Tuning a Minibinder Against a Hemerythrin-like Protein

The target, a hemerythrin-like domain-containing protein from Noviherbaspirillum: MLNTTWPSDEPLGVIALDRLHDDLFGMLDKLSSAQDHEFGNGYIALVQQMEHAFETEERWMEEMDFQSLKVHREQHARVLGALHNVNCRVMNGELGVGREVVRELLPQWFAFHISTMDATLARSMQTMTARAAGIPHPAAAEPLGPH

The starting binder, 74 residues in three helices: MDDRIRALIERFRRLVRRARRYGLPEFVDLFEEMVDQLEALFDAEDGGSDESSSRARLIIAIIARRRRRRRRRR

The predicted pose of the binder on its target:
């Protein structure tokens, strides 16, 4: 029934997951235009929110015994480690590095991560919900699997 | 489809160069792995298979997803 095509930036179809993503992109947008005196605190808040979002996703993956949990968690840890290293440079006055991350690098990483790993997670979450309700699960979204 | 995947590969190669220019080795590593994944997808597309088209369409949505969220209303 559902189309396998992803011609636009449609949400993954799992409300809780889509809300986490929307909140993070909203913070990225706000921080992208923040003044210098606001940037450092805003960057810290962004990293903290990403930590919360990733912890929430990982808790869901643990509860559902998600097969790709280890690889997914590793990707979260790697990007968080990178962001913490950037925070040190921002605190030392290198705002340009922080701005490059917020404006270009992190949004592209995040879009790729959503379209691959989170899409696979969303499909698994939808399958488990349909099984609990006794409904055959249609392909509501065609996620990219991890490759 | 080949042109879209090639455009994504070029885009992410530019991201590698930008990350290197700013001294961000962790992002360099992450983006190089993404380039490898896109190149593997491109090699799978070499046969013109429909099964590879779904992955290519989802990766193309990466561009659209970023663009939409950058213009999200308040």
């Amino acid at each position: 029934m559902l189309n396998t095509t992803w011609p636009s930036d449609e949400p993954l179809g799992v409300i809780a997951l889509d809300r986490l993503h929307d909140d993070l992109f909203g913070m990225l947008d706000k921080l992208s235009s923040a003044q210098d005196h606001e940037f450092g605190n805003g960057y810290i808040a962004l990293v903290q929110q990403m930590e919360h979002a990733f912890e929430t996703e990982e808790r869901w993956m643990e509860e559902m015994d998600f097969q790709s949990l280890k690889v997914h968690r590793e990707q979260h840890a790697r990007v968080l480690g990178a962001l913490h290293n950037v925070n040190c440079r921002v605190m030392n006055g290198e705002l340009g590095v922080g701005r490059e991350v917020v404006r270009e690098l992190l949004p592209q990483w995040f879009a790729f991560h959503i379209s691959t790993m989170d899409a696979t997670l969303a499909r698994s979450m939808q399958t488990m919900t349909a099984r609990a309700a006794g409904i055959p699960h249609p392909a509501a979204a065609e996620p990219l699997g991890p490759h | 489809m080949d042109d879209r995947i090639r455009a994504l590969i070029e885009r992410f190669r530019r991201l590698v160069r930008r990350a290197r220019r700013y001294g961000l080795p962790e992002f360099v590593d992450l983006f190089e792995e993404m380039v490898d994944q896109l190149e593997a997808l491109f090699d799978a597309e070499d046969g013109g298979s429909d099964e590879s088209s779904s992955r290519a369409r989802l990766i193309i949505a990466i561009i659209a997803r970023r663009r939409r969220r950058r213009r999200r209303r308040r």

The site is mostly helical. Target V79, L83, V97, V101, L105, W109 and F112 offer a nonpolar surface, accompanied by acidic D22, D29, E100 and E104 and basic R78 and R89. All structures and outcomes here are computed predictions, and none has been measured.

Would ordering I59→A with R69→L, both in helix 3, give us a better binder than we have now?

Result: No, a predicted equivalent. Position 59 has no stable contact either way. Binder 69 exchanges a salt bridge to target D22 for nonpolar contact with F25 and P107, perhaps an even trade, and the binder repositions.

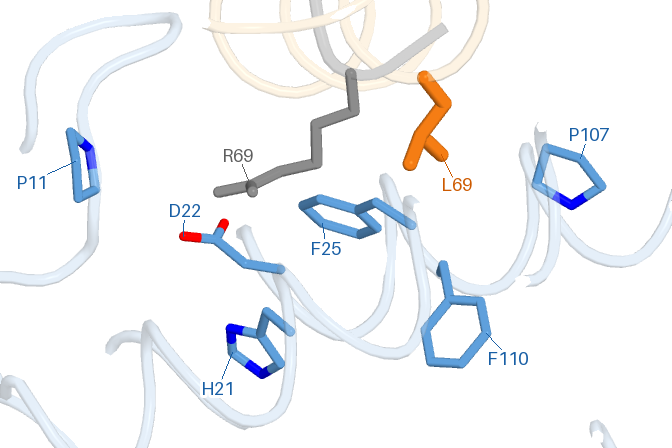
R69→L beside target D22, F25 and P107, with the old side chain gray, the new one orange and target residues blue. The close-ups each come from a single predicted structure, whose polar contacts are dashed; the text follows the consensus of the predictions, so the two can differ.

Which better describes L58→I with I62→L in helix 3: stronger than the running best, or weaker?

Result: Neither; it is modelled as equivalent. Binder 58 loses its faint touch on target W6 and S115, while 62 keeps S115 but leaves A111. The binder moves, apparently tolerating these changes in branching.

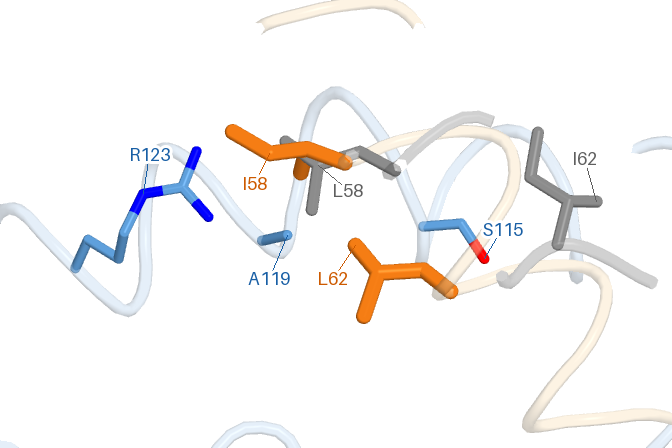
L58→I and I62→L near target S115, A119 and R123, with the old binder overlaid on the new pose.

Does R18→V in helix 1, with R72→K in helix 3, bind more tightly or more loosely?

Result: About as well, by prediction. Binder 18 gives up salt bridges to target E100 and E104, with valine simply resting against E100. Exposed ion pairs often contribute little, since water competes for them. Position 72 makes no lasting contact.

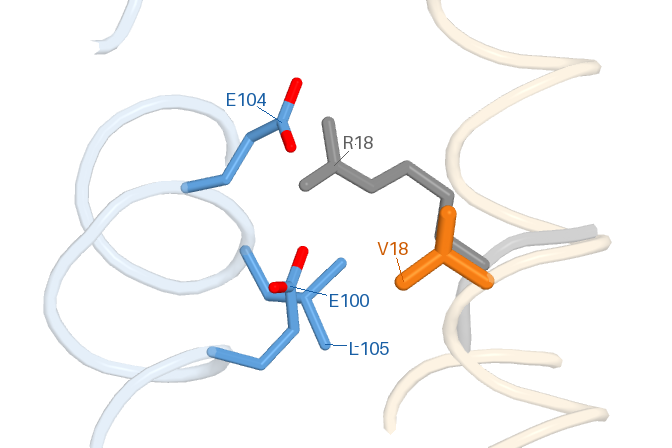
R18→V beside target E100, E104 and L105.

Is L15→D in helix 1, with R66→V in helix 3, enhancing, neutral or detrimental to affinity?

Result: Enhancing, in the model, and this becomes the running best. Binder R66 only grazed the target, whereas valine settles against F25 and A111, a plausible nonpolar gain. Binder 15 moves from target Q108 to L105 and puts a negative charge near E104, hardly an obvious benefit. The binder also shifts, and neither mutation can take sole credit.

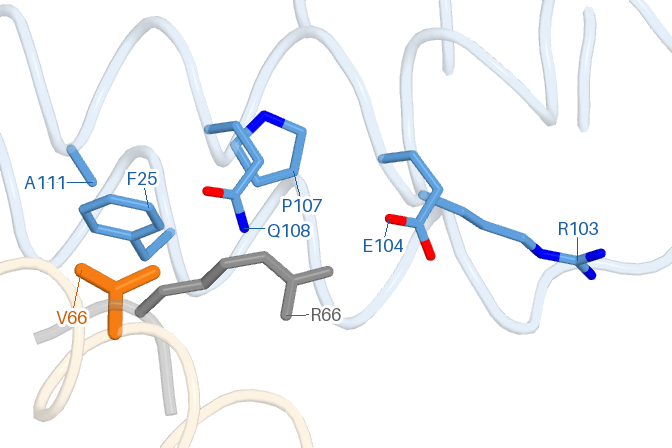
R66→V among target F25, P107, Q108 and A111.

Would G23→Q in the first loop, with D29→E in helix 2, give us a better binder?

Result: No, an equivalent one is expected. Binder 23 keeps its hydrogen bond to target R89, which uses the backbone and needs no particular side chain. The longer glutamate at binder 29 forms a salt bridge with target R78, without evident reward.

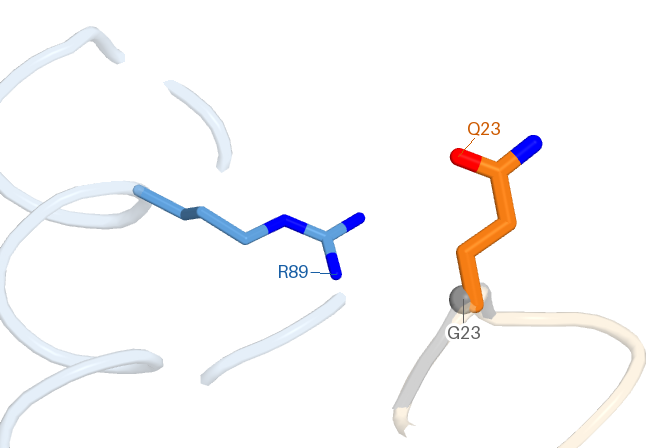
G23→Q beside target R89.

Is Y22→L at the end of helix 1, with neighboring loop mutation L24→V, stronger or weaker?

Result: Neither, as modelled. Leucine at binder 22 retains the backbone bond to target R89 and contact with V97 and E100, so the ring seems dispensable. The shorter valine at 24 only brushes V97 and its surroundings.

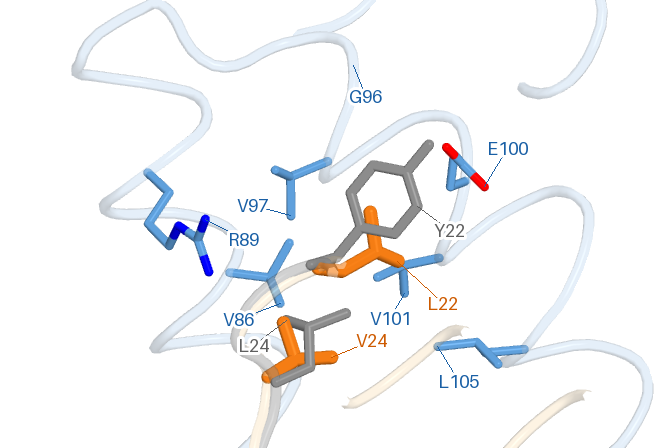
Y22→L and L24→V near target R89, V97 and E100.

Does E26→L in helix 2, with R73→E in helix 3, hold the target more tightly or more loosely?

Result: Neither, the prediction says. Binder 26 stays against target A82 but loses its hydrogen bond to N85. Binder 73 still touches target D29, now acid against acid. Both look unfavorable, and the contacts do not explain the tolerance.

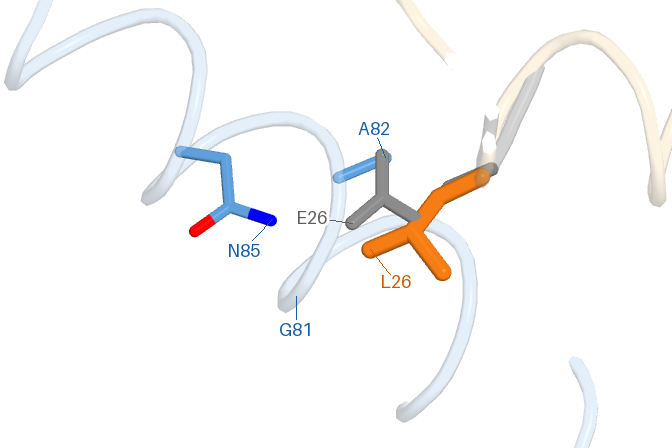
E26→L beside target A82 and N85.

How should we classify F27→W in helix 2, with I63→V in helix 3?

Result: Neutral for predicted affinity. Tryptophan keeps binder F27's contacts with target A82, L83, V101 and L105 and extends to V79, V86 and L106. Valine at 63 withdraws somewhat from target A111. The pocket seems to accept a larger ring, though the pair gains nothing.

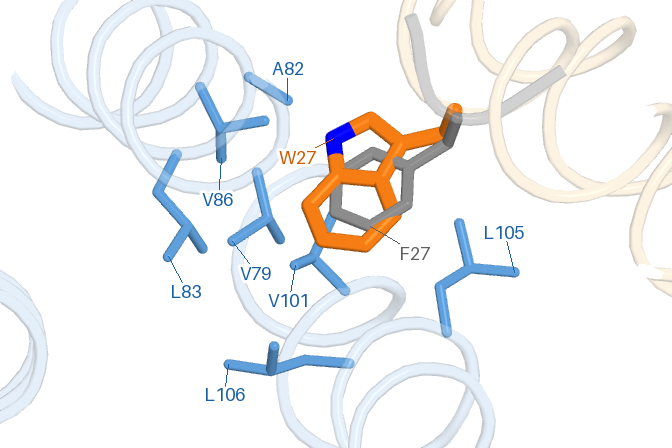
F27→W among target V79, A82, L83, V86, V101, L105 and L106.

Would ordering L38→Y in helix 2, with E51→F in helix 3, improve our binder?

Result: No, it is predicted to be worse, and we drop it. Binder 38 meets target F112 as before, and 51, previously out of contact, just skims R123. Binder I59 loses target T116. Tyrosine may fit less comfortably than leucine, but the contacts leave the cause unclear.

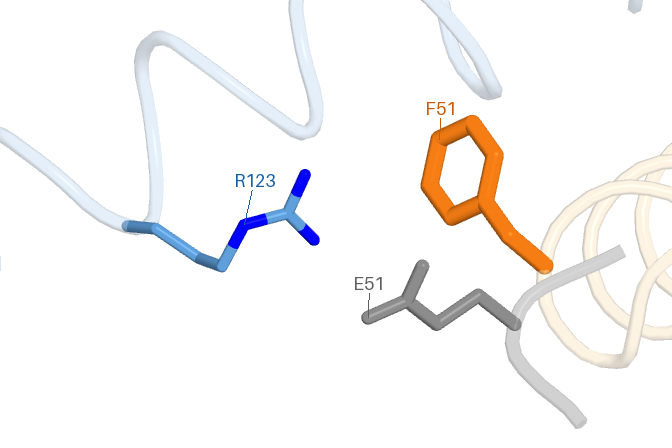
E51→F near target R123, with the old binder overlaid on the new pose.

Which describes loop mutation L24→F with R69→V in helix 3: stronger or weaker?

Result: Neither; computed binding is equivalent. Phenylalanine at binder 24 reaches beyond target V97 to V86, V101 and L105. Binder 69 loses salt bridges to target D22 and D29 but keeps F25 and adds P107, Q108 and A111. The binder reorients, and gains may offset losses.

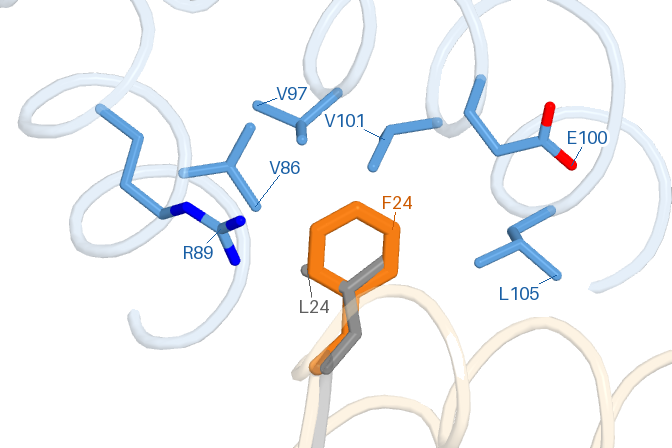
L24→F among target V86, V97, V101 and L105.

Does L24→I in the loop, with F31→L in helix 2, bind more tightly or more loosely?

Result: Far more loosely, by prediction. Isoleucine at binder 24 keeps target V97 and adds V86. Binder F31 lay against target L105, Q108 and W109, but leucine hardly reaches even L105. Since variants with valine or phenylalanine at 24 hold up, the missing ring at 31 is the likelier cause.

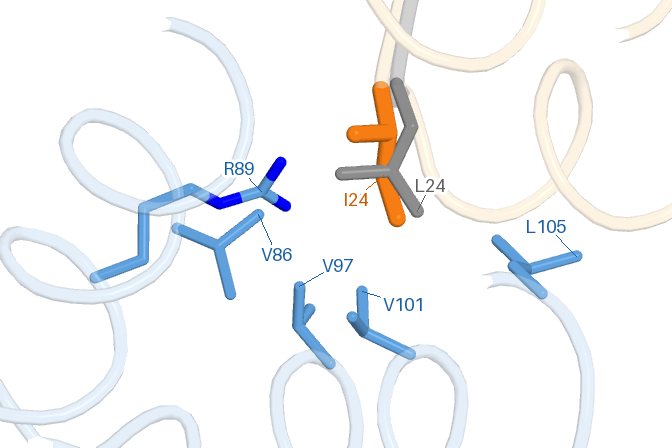
L24→I near target V86 and V97.

Is F31→W in helix 2, with R73→K in helix 3, enhancing, neutral or detrimental?

Result: Detrimental, in the model. Tryptophan at binder 31 keeps target L105 and Q108 but loses W109, as does binder L30. Position 73 still touches target D29. Together with the previous variant, this suggests that 31 needs phenylalanine's particular shape, although neither variant changes it alone.

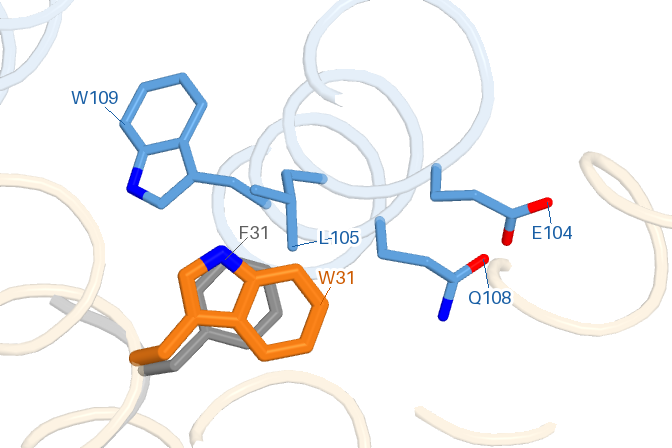
F31→W beside target L105, Q108 and W109.

Would E33→K in helix 2, with R69→Q in helix 3, give us a better binder?

Result: No, a worse one is expected. Binder 33 turns a salt bridge with target R78 into a meeting of positive charges. Binder 69 loses its bridges to target D22 and D29, touching F25 and P107 as the binder shifts. Other variants tolerate losing arginine at 69, so repulsion at 33 is a reasonable suspect.

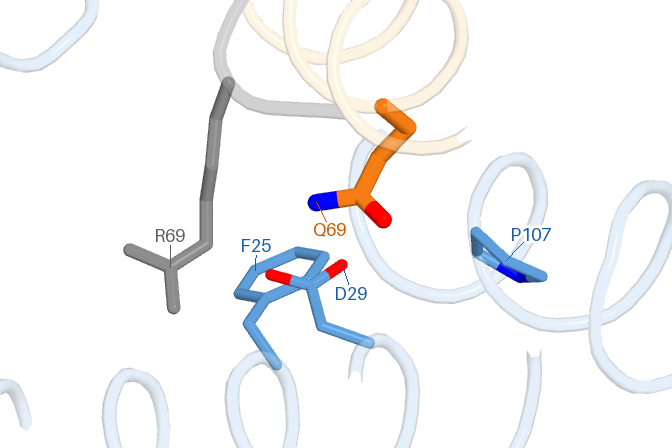
R69→Q near target F25, D29 and P107, with the old binder overlaid on the new pose.

Is A61→R with R73→N, both in helix 3, stronger than the running best or weaker?

Result: Stronger, as modelled, and it becomes the running best. Binder 61, by now out of contact, gains a light touch on target P11. Asparagine at 73 stays against target D29 and adds a hydrogen bond, for which its amide is a suitable donor. That may help, but the mutations are not tested separately.

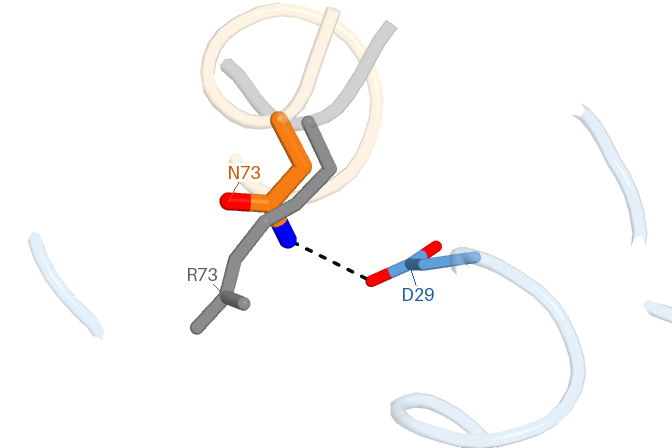
R73→N beside target D29.

Does R65→M with R69→I, both in helix 3, bind more tightly or more loosely?

Result: More loosely, the model predicts. Binder 65 leaves target W6 for A111, and 69 trades its bridges to D22 and D29 for P107 and A111, keeping F25. The binder shifts, and its I59 loses target F112, S115 and T116. Because variants with leucine or valine at 69 hold level, the change at 65 or the combination may be responsible.

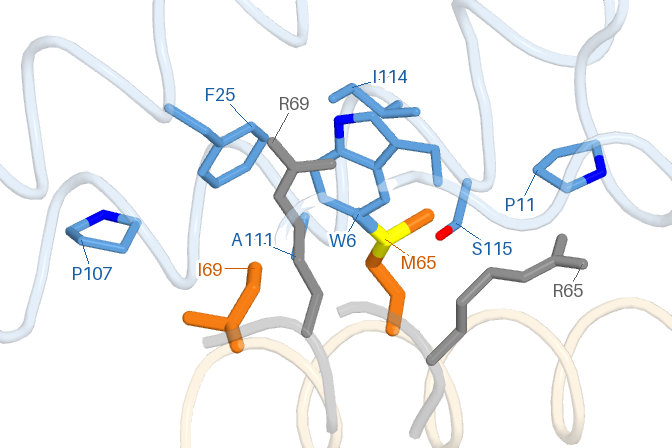
R65→M and R69→I near target W6, F25, P107 and A111, with the old binder overlaid on the new pose.

How should we classify D15→L in helix 1, with L30→F in helix 2?

Result: Detrimental to predicted affinity. Restoring leucine at binder 15 removes the like-charge pairing with target E104 and moves its contact from L105 back to Q108. Phenylalanine at 30 retains target R78, V79 and W109, but binder F31 loses W109. The added bulk may crowd its neighbor, or aspartate at 15 may matter more than it appears to.

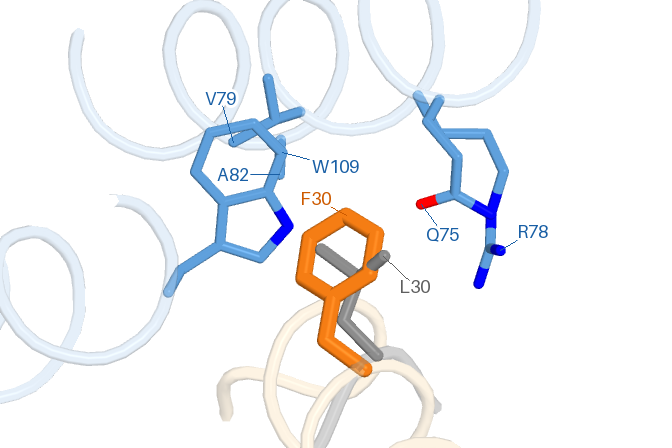
L30→F beside target R78, V79 and W109.

The best design overall carries L15→D, A61→R, R66→V and R73→N. It has a confidently modelled interface and is predicted to bind better than the start: MDDRIRALIERFRRDVRRARRYGLPEFVDLFEEMVDQLEALFDAEDGGSDESSSRARLIIRIIARVRRRRRRNR

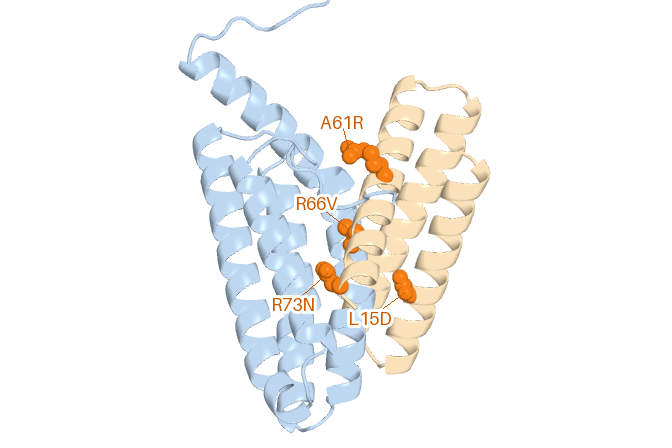
The final complex, with the target pale blue, the binder pale orange and side chains that differ from the start as orange spheres.

So what does this target want? The predictions favor a nonpolar center, with binder F27 or tryptophan against target L83, V101 and L105, and binder L30, F31, M34 and L38 along the surface around target W109 and F112. Phenylalanine at 31 looks especially worth keeping. On helix 3, they favor aliphatic side chains at 59, 62 and 66, covering target F25, A111, F112 and S115.

Around that center, the predictions favor an acid at binder 33 facing target R78, arginine at 65 against W6, and asparagine at 73 bonding to D29, near binder R70. Aspartate at 15 and arginine at 61 belong to favored pairs, with their own roles unresolved. Binder 18, 22, 23, 24 and 26 appear more forgiving.

The modelled outcomes argue against shrinking or enlarging 31, placing a positive charge at 33, adding aromatic bulk at 30 or 38, and replacing the arginines at 65 and 69 together. Each warning rests on paired mutations, so it remains an inference.